# Fitting a nanobody to a DUF1806 family protein

A protein surface that mixes oily and charged side chains poses a double problem: a binder must cover the nonpolar parts while leaving each charge either a partner or access to water. The site on this target, a DUF1806 family protein from Bacillaceae, was such a surface, with isoleucine, phenylalanine and leucine lying among glutamates and lysines. The structures and outcomes described here are a model's predictions, plausible but unverified by experiment.

Target sequence: MKPIQIEKVQEILETFENKDLYFHLETTSGAYAAQDKDKLAVGAYIRNGSIKFTNVKMAGSGPFRVGFKLNEGWMYAEGLTDYQLDDGRLLMAGHDSSGRLAVAVQLSYTPFD

Starting nanobody: QVQLAETGGGLVQPGGARTLSCAASESIDNLKRMGWYRQAPGKPRELVAEIAKFDIKRYGDSLKGRFTISRDNAANTVNLQMNNLAPEDTALYYCNAQKTLDKETFEYWGQGTQVTVSS

Predicted complex (target, then binder):
């Protein structure tokens, strides 16, 4: 994965506007939150969801945030630091202080396995 | 105004191969995407393949593997390699391009080139 270059990732995101896509949206508080008895371990996941957005905006200076304008709402993710573009699939991710995955957004024209 | 010119159409035998080429009147690096659509008589126009910036590719259903889209920056063309052609691939093949100006996306079409797969 590479550090997010906001202008490049914004341009990549714009290629997906108004297209029928599959997506992952995943967040977790990580394993350390689960090990700390004073912290609640939480997660939320959408895997192989369907999305079509008309606008997308990445903002910030690190960690970054991304918003996707849907027909009747928004999809939003924060804490993004790295990206990967591989075989036409975009992955954006952020990690906690221990280097574990805390947030991920993936876009694809084809279903994920 | 972006002008698109298709070449490479013609008659081909079943199982054969053919490359279509689309030349653009401006640098293909300035375009949001280019692609190929096809239309057989009595059928709707359908996506064959498209290529966007950063070589992000999308194919019509069941065409990936037989058809490959690529960009040739030196020739300023987008090419469609078609392999293992069958009579059902007979169609008029159109080049398409999209360009964004001032927050608006404009779409351009070529005149089309006929590919005929003999039975």

Residues are numbered sequentially along each chain, not by an antibody scheme. At the start, the nanobody's CDR2 loop laid Ala52, Phe54 and Ile56 against a target helix, and its Arg58 rested on target Tyr109. Binder Lys32, Glu50, Lys53 and Lys64 formed salt bridges with target Glu17, Lys19, Glu11 and Asp87, respectively. Each mutant was built from, and compared with, the best design so far, called the template.

1. With Arg33 to Ala in CDR1 and Glu50 to Asp in CDR2, predicted binding improved greatly. Arg33 had hydrogen-bonded to the backbone of target Thr15 but sat near the like charge of target Lys19, Glu50's partner. Neither new residue made steady contact; binder Arg58 now leaned on Lys19, and Lys64 lost its salt bridge. Relief of repulsion may have outweighed the lost bonds, though the swaps were not separated. This mutant became the template.

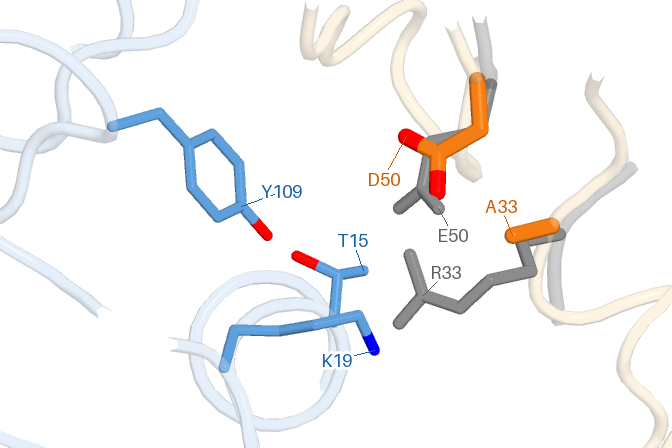
Arg33 to Ala and Glu50 to Asp, with old side chains gray, new ones orange, and target Thr15, Lys19 and Tyr109 blue. Dashes in these pictures mark polar contacts in a single prediction; the discussion ignores those that don't recur across predictions.

2. When Phe54 to Trp and Gln98 to Asp were introduced, the computed verdict was weaker binding. Like Phe54, the larger ring touched target Lys8, Glu11, Ile12 and Leu85, while position 98 in CDR3 still only grazed target Lys19. Binder Ile56 lost contact with target Thr15, possibly nudged by the bulkier neighbor. The template stayed.

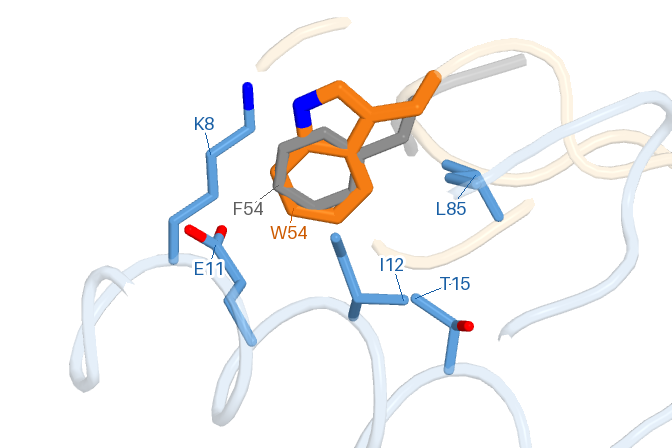
Phe54 to Trp beside target Lys8, Glu11, Ile12 and Leu85.

3. Phe54 to Asn with Arg58 to Tyr yielded a far looser predicted binder. The pose shifted, with Asn54 hydrogen-bonding to target Glu11 and Tyr58 to target Thr15. Position 54 no longer covered target Ile12 and Leu85, binder Ile56 left target Phe16 and Leu85, and Lys53 lost its salt bridge. The new contacts apparently could not repay those losses.

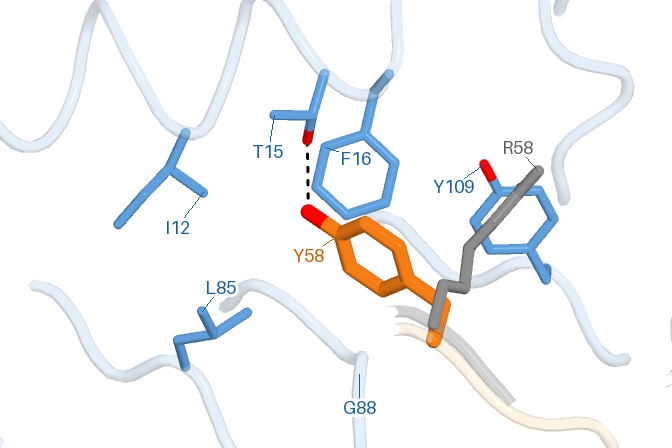
Arg58 to Tyr near target Thr15, Phe16, Gly88 and Tyr109, with the old binder laid onto the new pose.

4. For Phe54 to Tyr and Arg58 to Ile, predicted binding fell steeply. The nanobody could not be placed reliably, so no new contacts could explain why. The swaps added a hydroxyl to a ring with nonpolar neighbors and removed the long side chain lying on target Lys19 and Tyr109; either might have mattered.

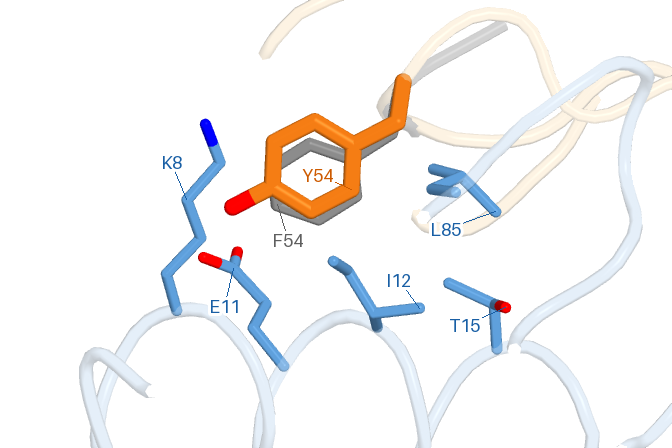
Phe54 to Tyr, overlaid on the template's pose, near target Glu11, Ile12 and Leu85.

5. Once Phe54 to Asp and Arg58 to Gly went in, the modelled verdict was severely impaired binding, with no dependable pose. A carboxylate would plausibly be unwelcome beside target Glu11 and oily Ile12, and glycine had no side chain to replace the arginine's packing.

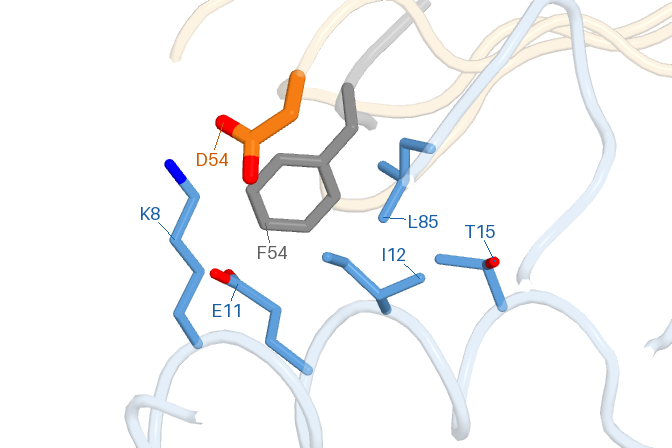
Phe54 to Asp among target Lys8, Glu11, Ile12 and Leu85.

6. Phe54 to Trp and Arg58 to Tyr, applied to the template, gave a much looser binder in the model. Trp54 kept the old ring's contacts except target Lys8, Tyr58 still lay on target Lys19 and Tyr109, and binder Asp50 gained a salt bridge to Lys19. These contacts did not explain so large a drop.

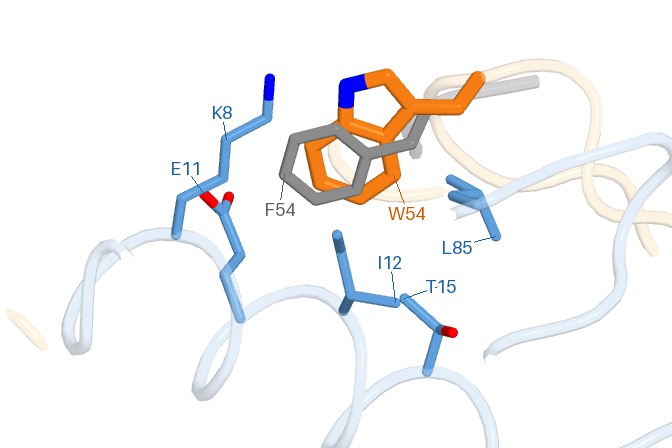
Phe54 to Trp with target Glu11, Ile12, Thr15 and Leu85.

7. With Lys32 to Glu and Phe54 to Val, computed binding weakened sharply, and the pose became uncertain. Lys32 had paired with target Glu17 and hydrogen-bonded to the backbone of target Glu14. Reversing its charge probably brought repulsion, while valine offered less surface than the ring.

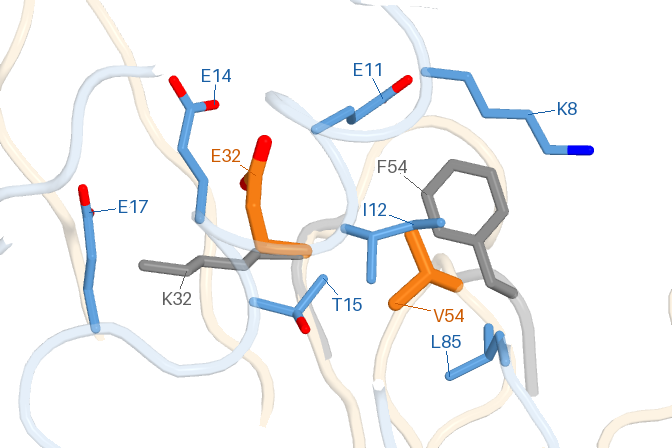
Lys32 to Glu and Phe54 to Val, overlaid on the template's pose, near target Ile12, Glu14 and Glu17.

8. When Ala52 to Ser and Glu107 to Asp were introduced, the predicted verdict was essentially no change in binding. Serine sat on target Thr15 as alanine had, and CDR3 position 107 made no lasting contact either way. Binder Lys32 and Phe54 gained contact with Thr15, while Ile56 lost it and Phe54 left target Lys8, seemingly an even trade. Neither swap was carried forward.

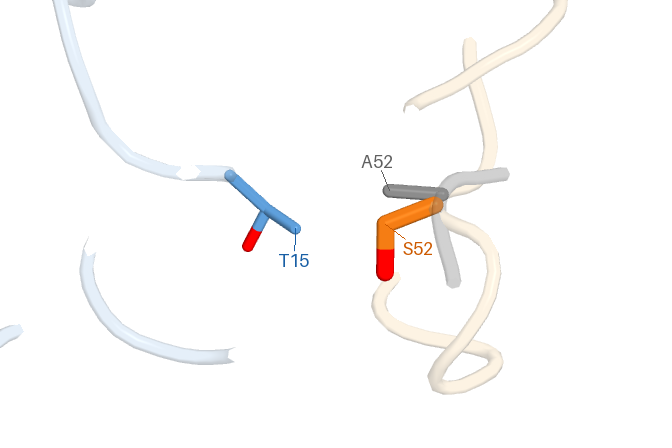
Ala52 to Ser beside target Thr15.

9. Phe54 to Tyr with Ile56 to Leu produced a far looser modelled binder. Tyr54 hydrogen-bonded to target Glu11 but lost target Leu85. Leu56 kept target Thr15 and Phe16, and exchanged Leu85 and Tyr109 for Gly88. Uncovering Leu85, on a strand beside the helix, was a plausible cost of these conservative swaps.

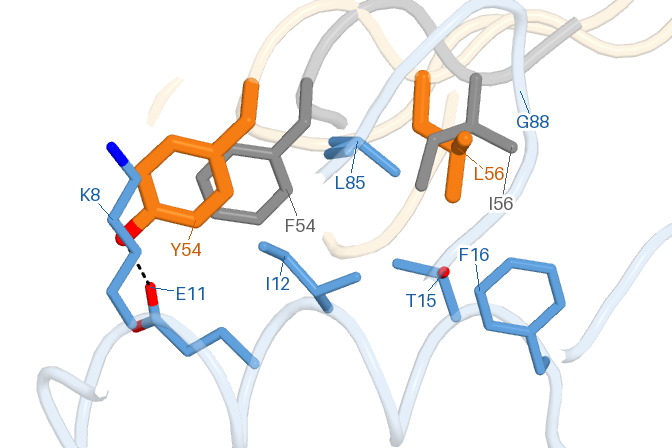
Phe54 to Tyr and Ile56 to Leu near target Glu11, Phe16, Leu85 and Gly88.

10. For Ala52 to His and Arg58 to Tyr, the prediction was much weaker binding, without a trustworthy pose. Alanine's methyl group had already reached target Thr15, so a ring may not have fitted. Replacing Arg58 could also have contributed.

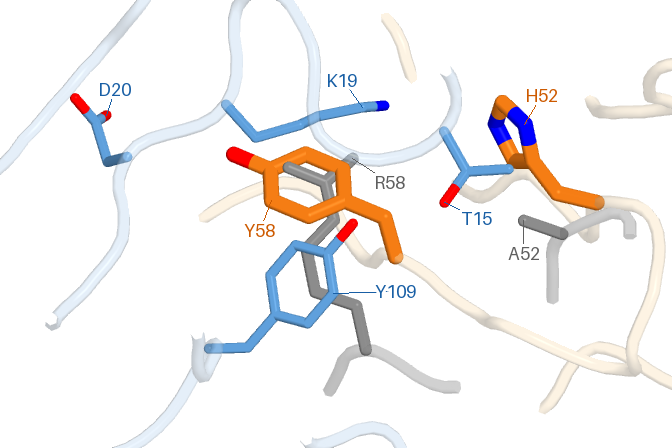
Ala52 to His and Arg58 to Tyr near target Thr15, Lys19 and Tyr109.

11. When Phe54 to Tyr came with Ile56 to Phe, the computed verdict was a heavy loss of binding. No reliable complex emerged. Ile56 had nestled among target Thr15, Phe16, Leu85 and Tyr109, where a rigid ring, next to a new tyrosine, was perhaps hard to accommodate.

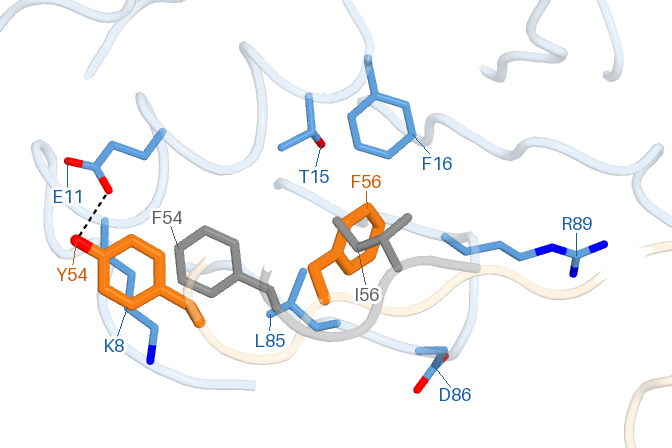
Phe54 to Tyr and Ile56 to Phe near target Glu11, Thr15, Phe16 and Leu85.

12. Lys32 to Phe and Ala52 to Tyr yielded a binder expected to be far looser, its placement unresolved. Phenylalanine could supply neither of the lysine's polar links to target Glu14 and Glu17, and tyrosine probably crowded target Thr15.

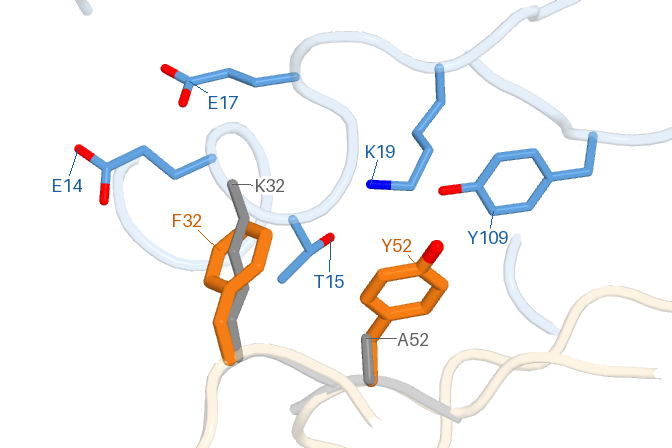
Lys32 to Phe and Ala52 to Tyr, overlaid on the template's pose, near target Glu14, Thr15 and Glu17.

13. With Ala52 to Gly and Arg58 to Lys, modelled binding dropped steeply and no clear pose remained. Glycine removed the methyl touching target Thr15 and may have loosened the loop. Lysine kept the charge but lacked arginine's flat guanidinium group, which might suit target Tyr109.

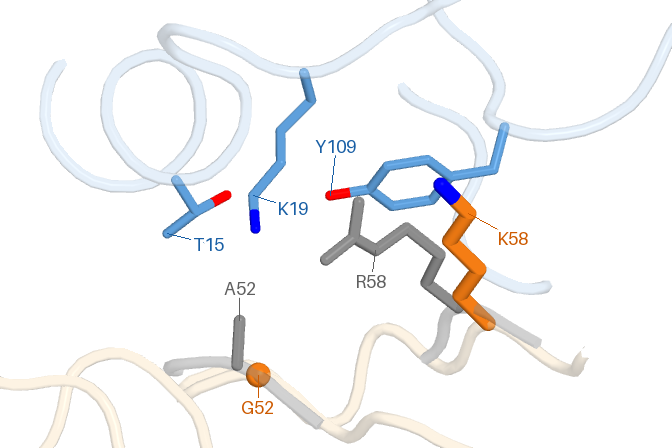
Ala52 to Gly and Arg58 to Lys near target Thr15, Lys19 and Tyr109.

14. After Phe54 to Tyr and Ile56 to Met, the predicted verdict was badly impaired binding, with contacts too uncertain to read. Methionine is nonpolar but unbranched and flexible, so it may have fitted target Phe16 and Leu85 less well than isoleucine. The tyrosine could equally have been responsible.

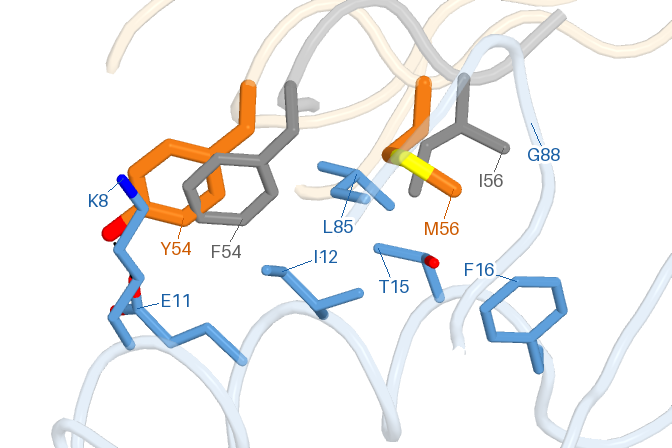
Phe54 to Tyr and Ile56 to Met near target Ile12, Phe16 and Leu85.

15. Ala52 to Thr and Lys53 to His, applied to the template, gave a much looser computed binder that found no convincing pose. Threonine added a branch against target Thr15, and histidine, shorter and mostly neutral, was unlikely to preserve the salt bridge to target Glu11.

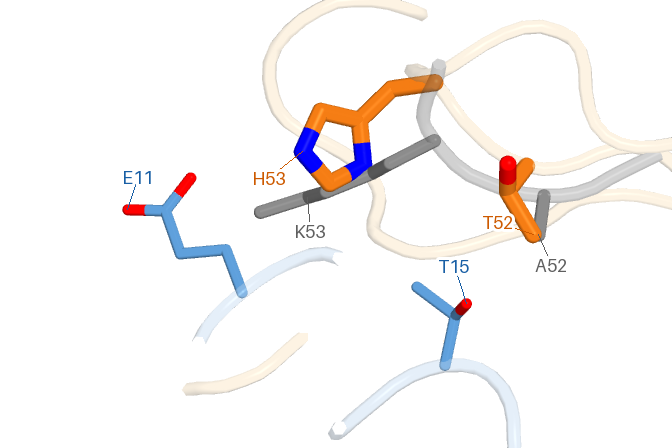
Ala52 to Thr and Lys53 to His beside target Glu11 and Thr15.

16. For Phe54 to Ile and Ile56 to Tyr, predicted binding weakened greatly, leaving the pose in doubt. The aromatic and branched side chains had effectively traded places, suggesting that the patch around target Ile12, Phe16 and Leu85 demanded shape as well as oiliness.

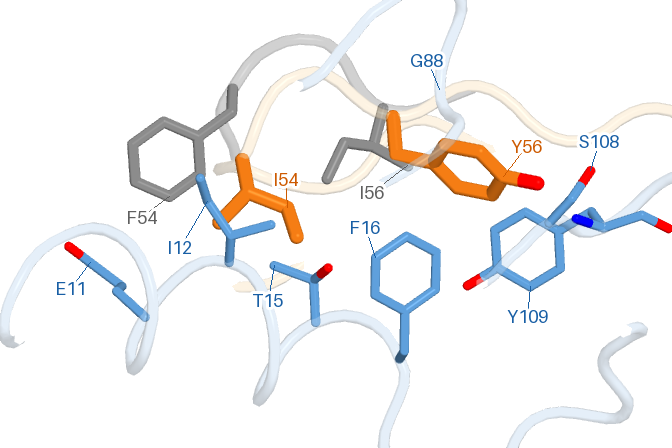
Phe54 to Ile and Ile56 to Tyr, overlaid on the template's pose, near target Ile12, Phe16 and Tyr109.

17. When Ile56 to Lys and Gln98 to Asn were introduced, the modelled verdict was far weaker binding, with no settled placement. Gln98 had only brushed target Lys19, whereas Lys56 would bring a charge against target Phe16 and Leu85. Burying that charge was a plausible penalty, though it was not tested alone.

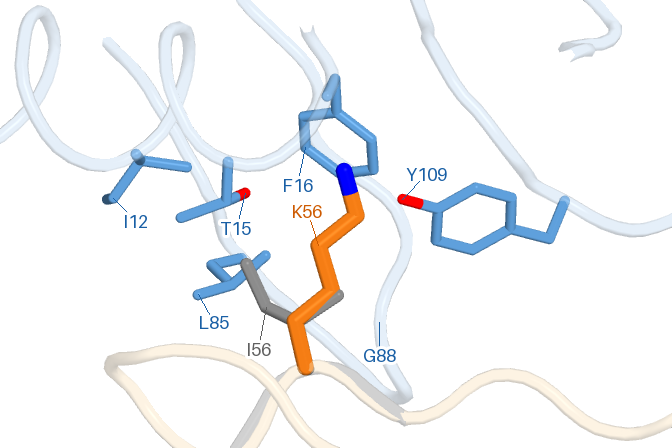
Ile56 to Lys, overlaid on the template's pose, near target Phe16, Leu85 and Tyr109.

18. Ala52 to Ser with Gln98 to Glu yielded a tighter predicted binder. Where glutamine had hardly met target Lys19, glutamate formed a salt bridge, which the shorter aspartate of mutant 2 had not. Ser52 stayed on target Thr15, which again gained binder Lys32 and Phe54 and lost Ile56. Since mutant 8 also carried the serine and changed little, the salt bridge seemed the likelier cause, although Glu98 was never tried alone. Both swaps were kept.

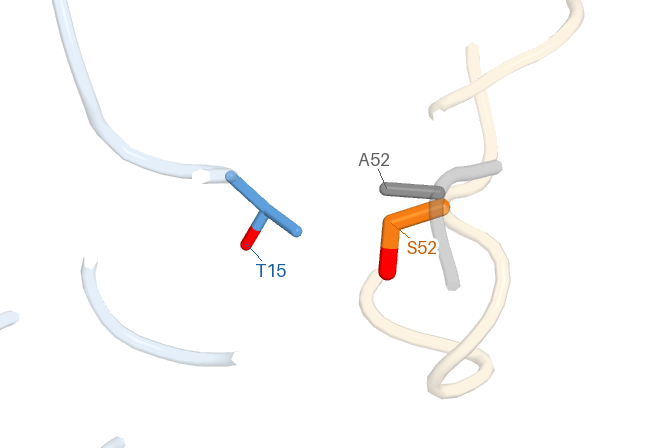
Ala52 to Ser next to target Thr15.

Mutant 18 was the best design overall, with far better predicted binding than the start. It carried Arg33 to Ala, Glu50 to Asp, Ala52 to Ser and Gln98 to Glu, and its interface was modelled with confidence.

Final nanobody: QVQLAETGGGLVQPGGARTLSCAASESIDNLKAMGWYRQAPGKPRELVADISKFDIKRYGDSLKGRFTISRDNAANTVNLQMNNLAPEDTALYYCNAEKTLDKETFEYWGQGTQVTVSS

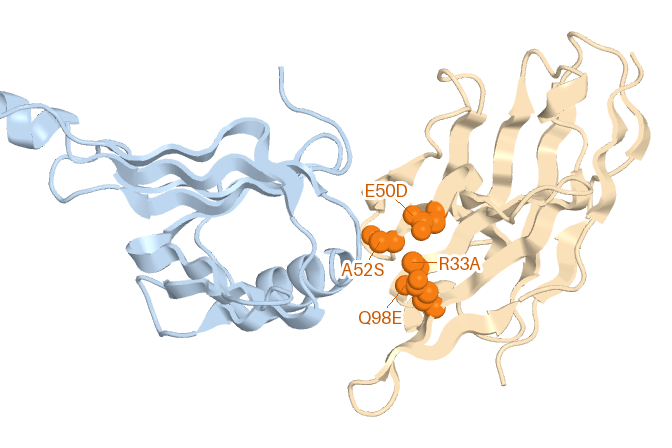
The final complex, with the target pale blue, the binder pale orange, and side chains that differ from the start as orange spheres.

For this target, the predictions favored a nonpolar center supplied by CDR2: Phe54 over target Glu11, Ile12 and Thr15, and Ile56 against target Phe16, Leu85, Gly88 and Tyr109. Beside these, they favored a small Ala or Ser at binder position 52, facing Thr15, and Arg58 lying on target Lys19 and Tyr109 despite the like charge. Around the edge, they favored binder Lys32 at the backbone of target Glu14, Lys53 paired with target Glu11, and Glu98 reaching target Lys19, with Ala33 and Asp50 together in place of the original arginine and glutamate.

The changes to avoid, by these predictions, were bulk or glycine at binder position 52, loss of the lysines at 32 and 53, and replacement of Phe54, Ile56 or Arg58, even by close chemical relatives. Because every swap came in a pair, those warnings apply more firmly to the combinations than to any single residue.